# Tuning a minibinder against a hemerythrin-like protein

The target is a hemerythrin-like domain-containing protein from Alphaproteobacteria, and the binder is a 91-residue minibinder. All structures and binding effects here are computed, not measured in a laboratory.

Target sequence: MPLDHDTITRQLTRHIEMQSALCDALEKIADGLPETTNAQRLLHLARTIHPTIHSAHRFEEQVLFPALEQAEADTEALSETLNRLHFEHLEDEGFAQELYDEMIGFATGQVARDAERLGYMLRGFFEGLRRHLAFEKEHLIPMLKHERAH

Starting design: MKKRSPEVDHYIGKLIRIFKRYRLRLKYGGDDSSYDYDRFRKQIYKFLSKIDKKDLRELKELFKKEIKNAENPEQAEFFRLLYEIVKELLR

The two are predicted to dock like this:
């Protein structure tokens, strides 16, 4: 049974909020470098990255994108937009794995790890994710509510 | 006059970001270059394998040009890798 647009909007909003909270937590780590939070807190945060974005990506590709295509009826502009978002998902999941490995290596190191490298990777990841989320909030949510995206 | 697909620019931008992260890992002490290279190549292959064949044909010609115009050996090697993978996917 397909979900209605109000339910899809609530679920998308929850995923955006969870990913935004992830970005905020990652930014706090980056802002504190080279001084670190304790290793256990870093490890716990690192373990959340992939599940958080992957859960959102599955929802978007399995539920949201088909619902948008059904509502907007085969526009070429919509198809190009959804394809772009799909490739952002692929990029972000690869980046998430790289970031996880970097955070684990940093947290388990006994001597100075390269805080500059970790900082670059953290900021690259959460800045890219924030742009992705801003696009979804600004452009996809209105499509679900009605014809405002036309 | 040759007109580029609007999606090709988005693909190139993302592929370059993957490459820059790989270079960053090497620059900051990636001692296991085989592991880092395997991850990088896997990401590139997965990304390219999702692109439709029409855009892959356009990318193939663009990558060939970029090999010739590369600013340094590392950039040439990157575009050669892209070119070879696209050739494989179009077979």
């Amino acid at each position: 049974m397909p979900l209605d647009h109000d339910t899809i909007t609530r679920q998308l909003t929850r995923h955006i909020e969870m990913q935004s909270a992830l970005c905020d937590a990652l930014e706090k780590i980056a802002d504190g470098l080279p001084e670190t939070t304790n290793a256990q807190r870093l490890l716990h945060l690192a373990r959340t990255i992939h599940p958080t974005i992957h859960s959102a990506h599955r929802f978007e590709e399995q539920v949201l994108f088909p619902a948008l295509e059904q509502a907007e009826a085969d526009t070429e502009a919509l198809s190009e937009t959804l394809n772009r978002l799909h490739f952002e998902h692929l990029e972000d999941e690869g980046f998430a794995q790289e970031l996880y490995d970097e955070m684990i290596g940093f947290a388990t190191g006994q001597v100075a790890r390269d805080a500059e490298r970790l900082g670059y990777m953290l900021r690259g990841f959460f800045e890219g994710l924030r742009r992705h989320l801003a696009f979804e909030k600004e452009h996809l949510i209105p499509m679900l509510k009605h014809e405002r995206a036309h | 006059m040759k007109k580029r697909s609007p999606e090709v620019d988005h693909y190139i931008g993302k592929l370059i970001r993957i490459f820059k992260r790989y270079r960053l890992r090497l620059k900051y002490g990636g001692d296991d270059s085989s592991y880092d290279y395997d991850r990088f190549r896997k990401q590139i292959y997965k990304f390219l394998s999702k692109i439709d064949k029409k855009d892959l044909r356009e990318l193939k010609e663009l990558f060939k040009k970029e090999i010739k115009n590369a600013e340094n050996p590392e950039q040439a090697e990157f575009f050669r890798l892209l070119y070879e993978i696209v050739k494989e996917l179009l077979r």

The binder rests its first two helices on a largely helical, acidic surface. Its Tyr11, Lys14, Phe47, Lys50 and Ile51 gather around the target's Phe87. Binder Arg17, Arg21 and Arg39 form salt bridges with target Glu91, Glu98 and Asp101, respectively. Farther along, binder Leu24 meets target Tyr120, and binder Arg25 and Tyr28 lie against target Arg117.

Each mutant is built from, and compared with, the best design so far, called the parent sequence.

## K14I, L24F and Q43I

Relative to the starting design, K14I, L24F and Q43I are predicted to make a poorer binder. The binder adopts a different pose. Its Gln43 hydrogen-bonds to target Glu98 and the Gly94 backbone, whereas Ile43 lies against target His86, Phe87 and Leu90. Binder residue 14 keeps only target Phe87, and residue 24 trades target Tyr120 for Gln97. Isoleucine's side chain cannot hydrogen-bond, which may contribute, but the substitutions cannot be judged separately.

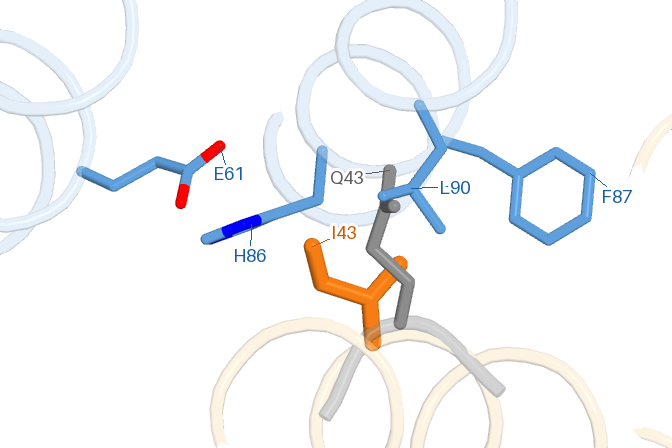
Q43I near target His86, Phe87 and Leu90, with the old binder overlaid on the new pose (old side chain gray, new orange, target blue). Throughout, dashed lines are the polar contacts of just the one model drawn; the text follows the consensus of the predictions, so the two can differ.

## K14E, K46F and K50L

The K14E, K46F, K50L mutant's computed affinity seems far lower than the parent sequence's. No reliable pose emerges. In the parent, binder Lys14 touches target Phe87, Glu88 and Glu91, binder Lys50 touches target Phe87 and Leu90, and binder Lys46 only grazes that leucine. A glutamate at position 14 might be repelled by its acidic neighbors.

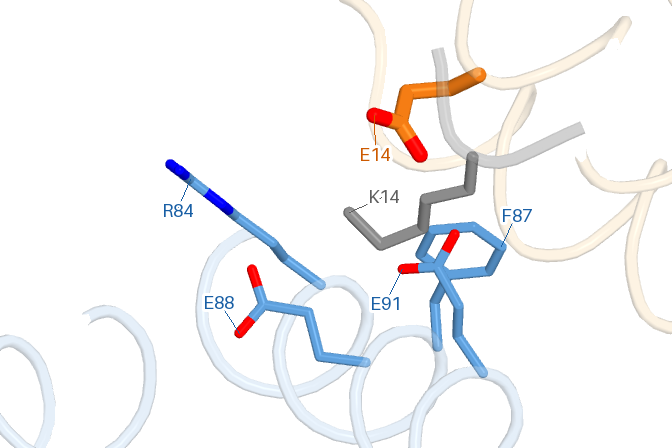
K14E beside target Arg84, Phe87, Glu88 and Glu91.

## Y28G, K50Q and K53R

Where Y28G, K50Q and K53R are made, predicted affinity drops sharply. The binder cannot be placed with confidence. Glycine removes the ring that lies against target Asp114, Glu116 and Arg117, along with its hydrogen bond to Glu116, and may loosen the helix. K50Q also alters a contact with target Phe87, while binder Lys53 has no steady partner.

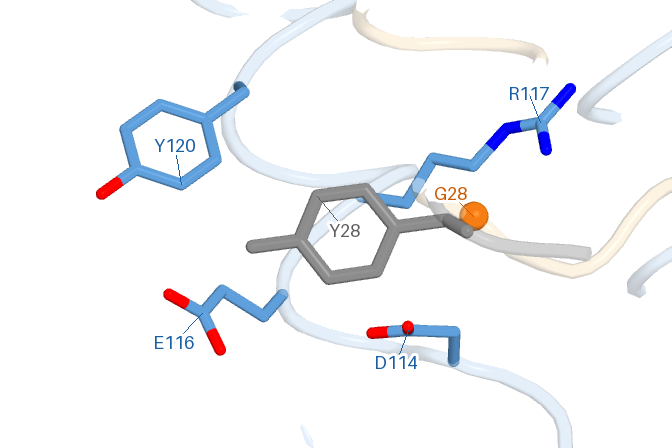
Y28G overlaid on the parent's pose, near target Asp114, Glu116 and Arg117.

## H10Q

The modelled affinity of the H10Q mutant comes out ahead of the parent sequence's. Binder His10 rests against target Arg84 and hydrogen-bonds to it, while Gln10 keeps only the packing. Hydrogen bonds from binder Glu7 to target Asn83 and binder Arg25 to target Arg117 also disappear, so the contacts do not explain the gain. H10Q is carried forward.

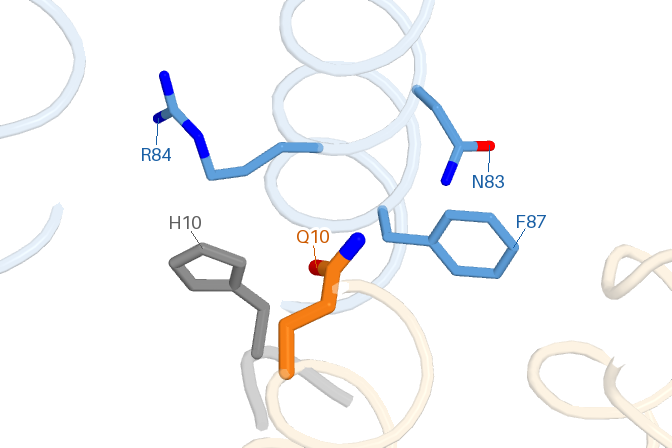
H10Q beside target Asn83, Arg84 and Phe87.

## F47L

Relative to the new parent sequence, F47L is expected to make a much poorer binder. Binder Phe47 sits against target Phe87, and with leucine no dependable pose remains. Leucine is still hydrophobic, so this lone substitution suggests that the ring's size or flat face matters.

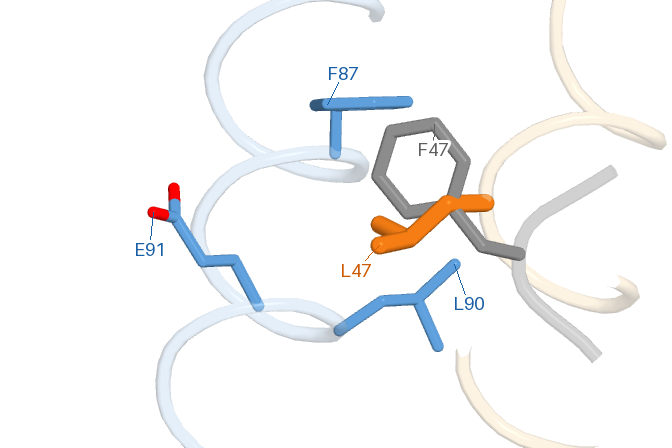
F47L beside target Phe87, Leu90 and Glu91.

## F47E

The F47E mutant's predicted affinity appears much lower than the parent sequence's. Binder Glu47 still reaches target Phe87, but the binder sits differently. A carboxylate is costly to shield from water and probably makes a poor replacement for ring-to-ring packing.

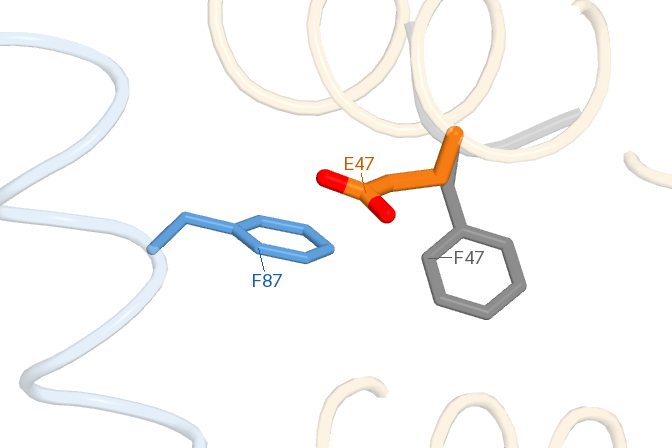
F47E beside target Phe87, with the old binder overlaid on the new pose.

## E7R, Y28G, R39Q and F40L

With E7R, Y28G, R39Q and F40L, computed affinity falls steeply. No convincing pose is found. The binder gives up Tyr28, which meets target Asp114 and Arg117, and its Arg39, which pairs with target Asp101. Binder Glu7 only brushes the target, and Phe40 has no steady contact. Which change does the damage is unresolved.

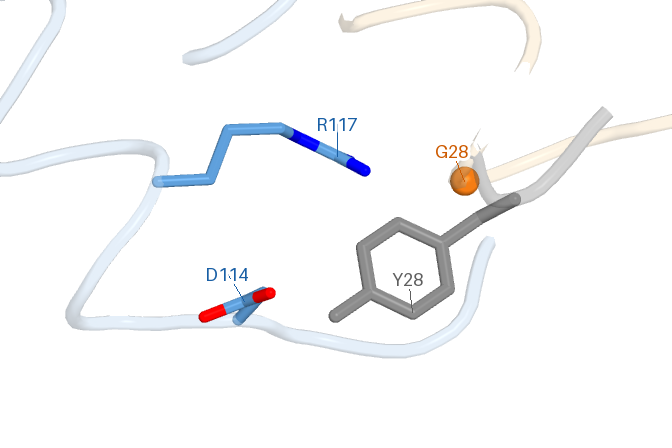
Y28G overlaid on the parent's pose, near target Asp114 and Arg117.

## K14R, Y28F and R39N

Set against the parent sequence, the K14R, Y28F, R39N mutant comes out far behind in predicted affinity. The pose shifts, and binder residue 14 leaves target Phe87, Glu88 and Glu91 for Gly94. Binder Phe28 and Asn39 lose their predecessors' contacts, and binder Leu24 parts from target Arg117, suggesting that this end of the interface has loosened.

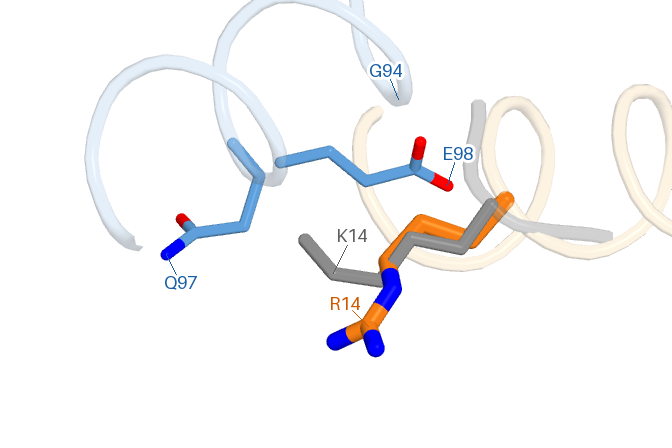
K14R near target Gly94, Gln97 and Glu98, with the old binder overlaid on the new pose.

## R21A, Q43I and F47K

R21A, Q43I and F47K are predicted to make a poorer binder than the parent sequence. The binder docks differently, losing the salt bridge and hydrogen bond that its Arg21 and Gln43 make with target Glu98. Ala21 now meets target Leu90 and Glu93, while binder Ile43 and Lys47 both touch target Phe87. The lost polar links may help hold the helices in register, though the Phe47 ring is gone too.

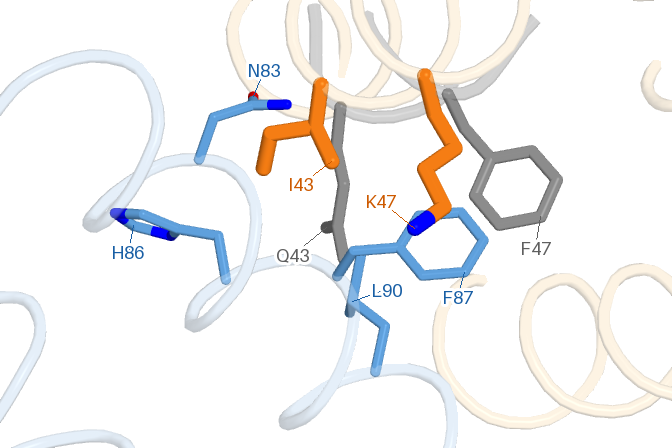
Q43I and F47K near target His86, Phe87 and Leu90, with the old binder overlaid on the new pose.

## Y28G, R39Q, K50H and E77D

The Y28G, R39Q, K50H, E77D mutant's modelled affinity is far lower than the parent sequence's. Its placement is uncertain. The substitutions alter side chains facing target Arg117, Asp101 and Phe87, while binder Glu77 has no steady contact. Every mutant containing Y28G has lacked a reliable pose, which casts suspicion on glycine without isolating it.

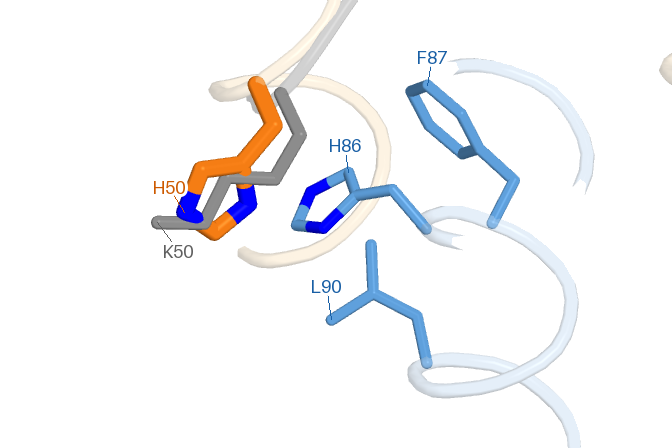
K50H overlaid on the parent's pose, near target His86, Phe87 and Leu90.

## E7R, L24F and R39Q

Where E7R, L24F and R39Q are made, predicted affinity climbs. Binder Glu7 scarcely reaches target Glu80 and Asn83, but Arg7 lies against both and forms a salt bridge with Glu80. Binder Phe24 keeps target Tyr120 and lets go of target Arg117, which binder Arg25 now engages. Binder Gln39 forfeits the salt bridge to target Asp101. The new charge pairing plausibly helps offset that loss, but the credit is shared, and all three are carried forward.

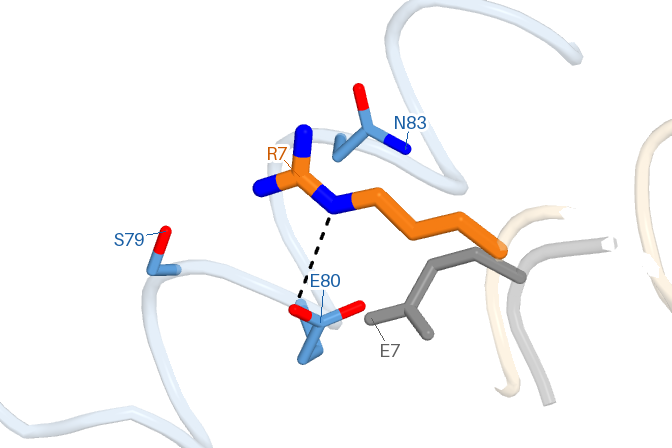
E7R beside target Ser79, Glu80 and Asn83.

## K20R

The K20R mutant's computed affinity comes out far behind that of the new parent sequence. Binder Lys20 only skims target Tyr120, yet arginine leaves no trustworthy pose. So slight a contact does not explain the result.

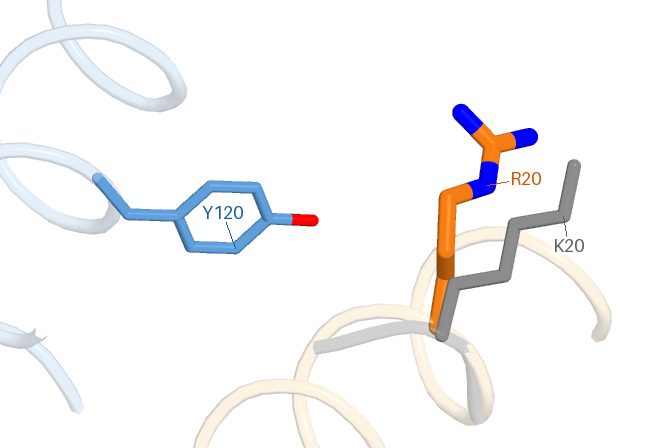
K20R overlaid on the parent's pose, near target Tyr120.

## Q10E, K14H, F24E and K50D

Relative to the parent sequence, Q10E, K14H, F24E and K50D are expected to make a roughly equivalent binder. Each position keeps its packing partners, including target Arg84 for residue 10 and target Tyr120 for residue 24. Binder His14 adds a hydrogen bond to target Glu91, and binder Asp50 adds another to target His86. These gains may be cancelled by bringing more negative charge to an acidic surface. The parent stays unchanged.

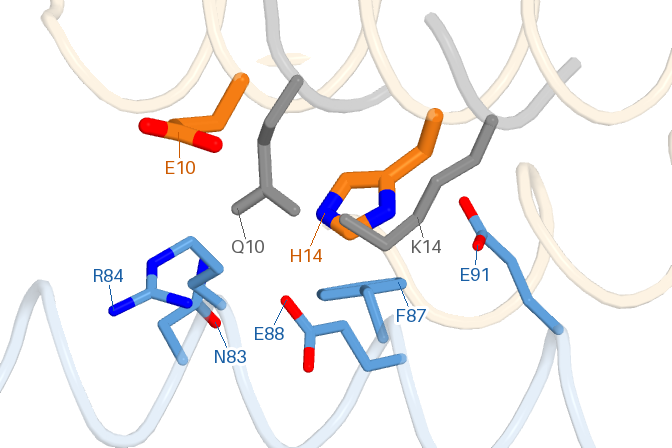
K14H and Q10E beside target Arg84, Phe87, Glu88 and Glu91.

## K14R, R21Y and F24L

The K14R, R21Y, F24L mutant's predicted affinity seems much lower than the parent sequence's. The pose changes, and none of the substituted residues keeps a steady target contact. Leucine at position 24 was compatible with the original pose, so likelier causes are K14R or the loss of binder Arg21, which touches target Phe95 and pairs with target Glu98.

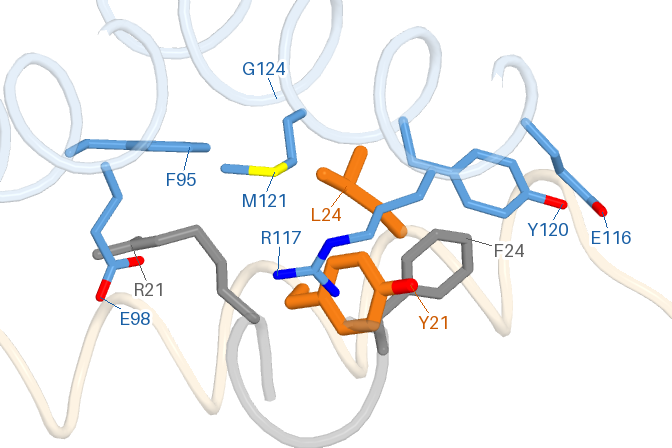
R21Y and F24L with target Phe95, Glu98, Arg117 and Tyr120.

## R21N, R25H and F47L

With R21N, R25H and F47L, modelled affinity plunges. No pose can be assigned reliably. Both binder arginines form salt bridges with target Glu98, which shorter, largely neutral side chains are unlikely to replace. However, F47L alone was already very damaging in an earlier parent, so the arginines' share is unclear.

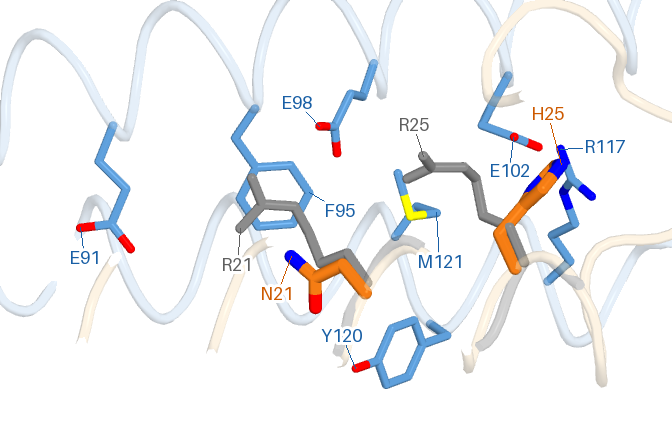
R21N and R25H overlaid on the parent's pose, near target Phe95, Glu98, Arg117 and Met121.

## K14I, D32R, I51V and K65E

Set against the parent sequence, the K14I, D32R, I51V, K65E mutant comes out ahead in predicted affinity. Binder Asp32, in a loop, has no steady partner, whereas Arg32 forms a salt bridge with target Glu102 and hydrogen-bonds to the target's Ala112 backbone, despite lying against positively charged target Arg117. Binder Ile14 loses target Glu88 but keeps Phe87 and Glu91. Binder Val51 stays on target Phe87, and position 65 remains unengaged. Meanwhile, binder Arg21 switches its salt bridge from target Glu98 to Glu91. The loop contacts may contribute, though no mutant isolates them. All four substitutions are kept.

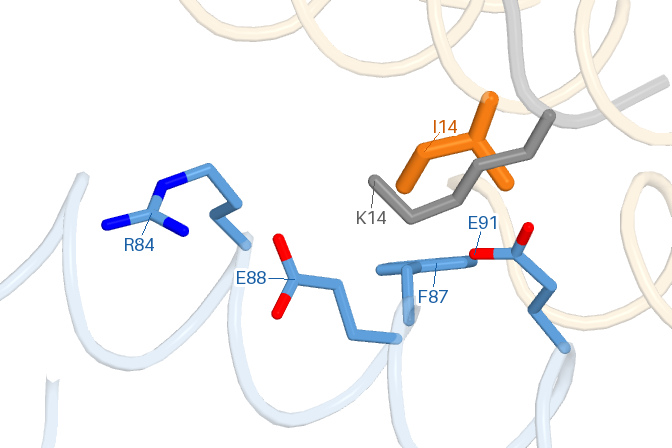
K14I beside target Arg84, Phe87, Glu88 and Glu91.

## The resulting design

The best design carries E7R, H10Q, K14I, L24F, D32R, R39Q, I51V and K65E. It is predicted to bind far better than the start, with a confidently modelled interface.

Final sequence: MKKRSPRVDQYIGILIRIFKRYRFRLKYGGDRSSYDYDQFRKQIYKFLSKVDKKDLRELKELFKEEIKNAENPEQAEFFRLLYEIVKELLR

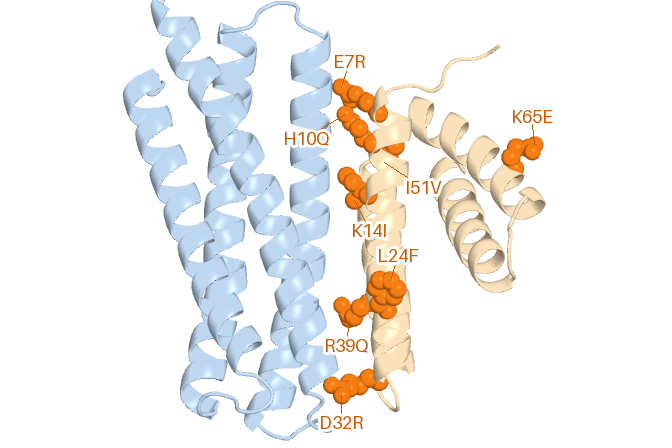
The final complex, with the target pale blue, the binder pale orange and the substituted side chains as orange spheres.

## What this target wants

The predictions favor close packing around target Phe87, supplied by binder Tyr11, Ile14, Phe47, Lys50 and Val51. Phenylalanine at position 47 has the clearest support, since leucine and glutamate each fare badly alone.

They also favor arginines facing the target's acids: binder Arg7 at target Glu80, binder Arg17 and Arg21 at target Glu91, binder Arg25 at target Glu98, and binder Arg32 at target Glu102. Glutamine suits binder position 10, and combined substitutions hint at keeping Gln43 for hydrogen bonding and Tyr28 for packing. Positions 14, 24 and 50 accept some variety, and the Arg39 salt bridge appears dispensable.

The predictions argue against replacing Phe47 and against K20R, however conservative it looks. More tentatively, they disfavor Y28G, Q43I, glutamate or arginine at position 14, and removing Arg21.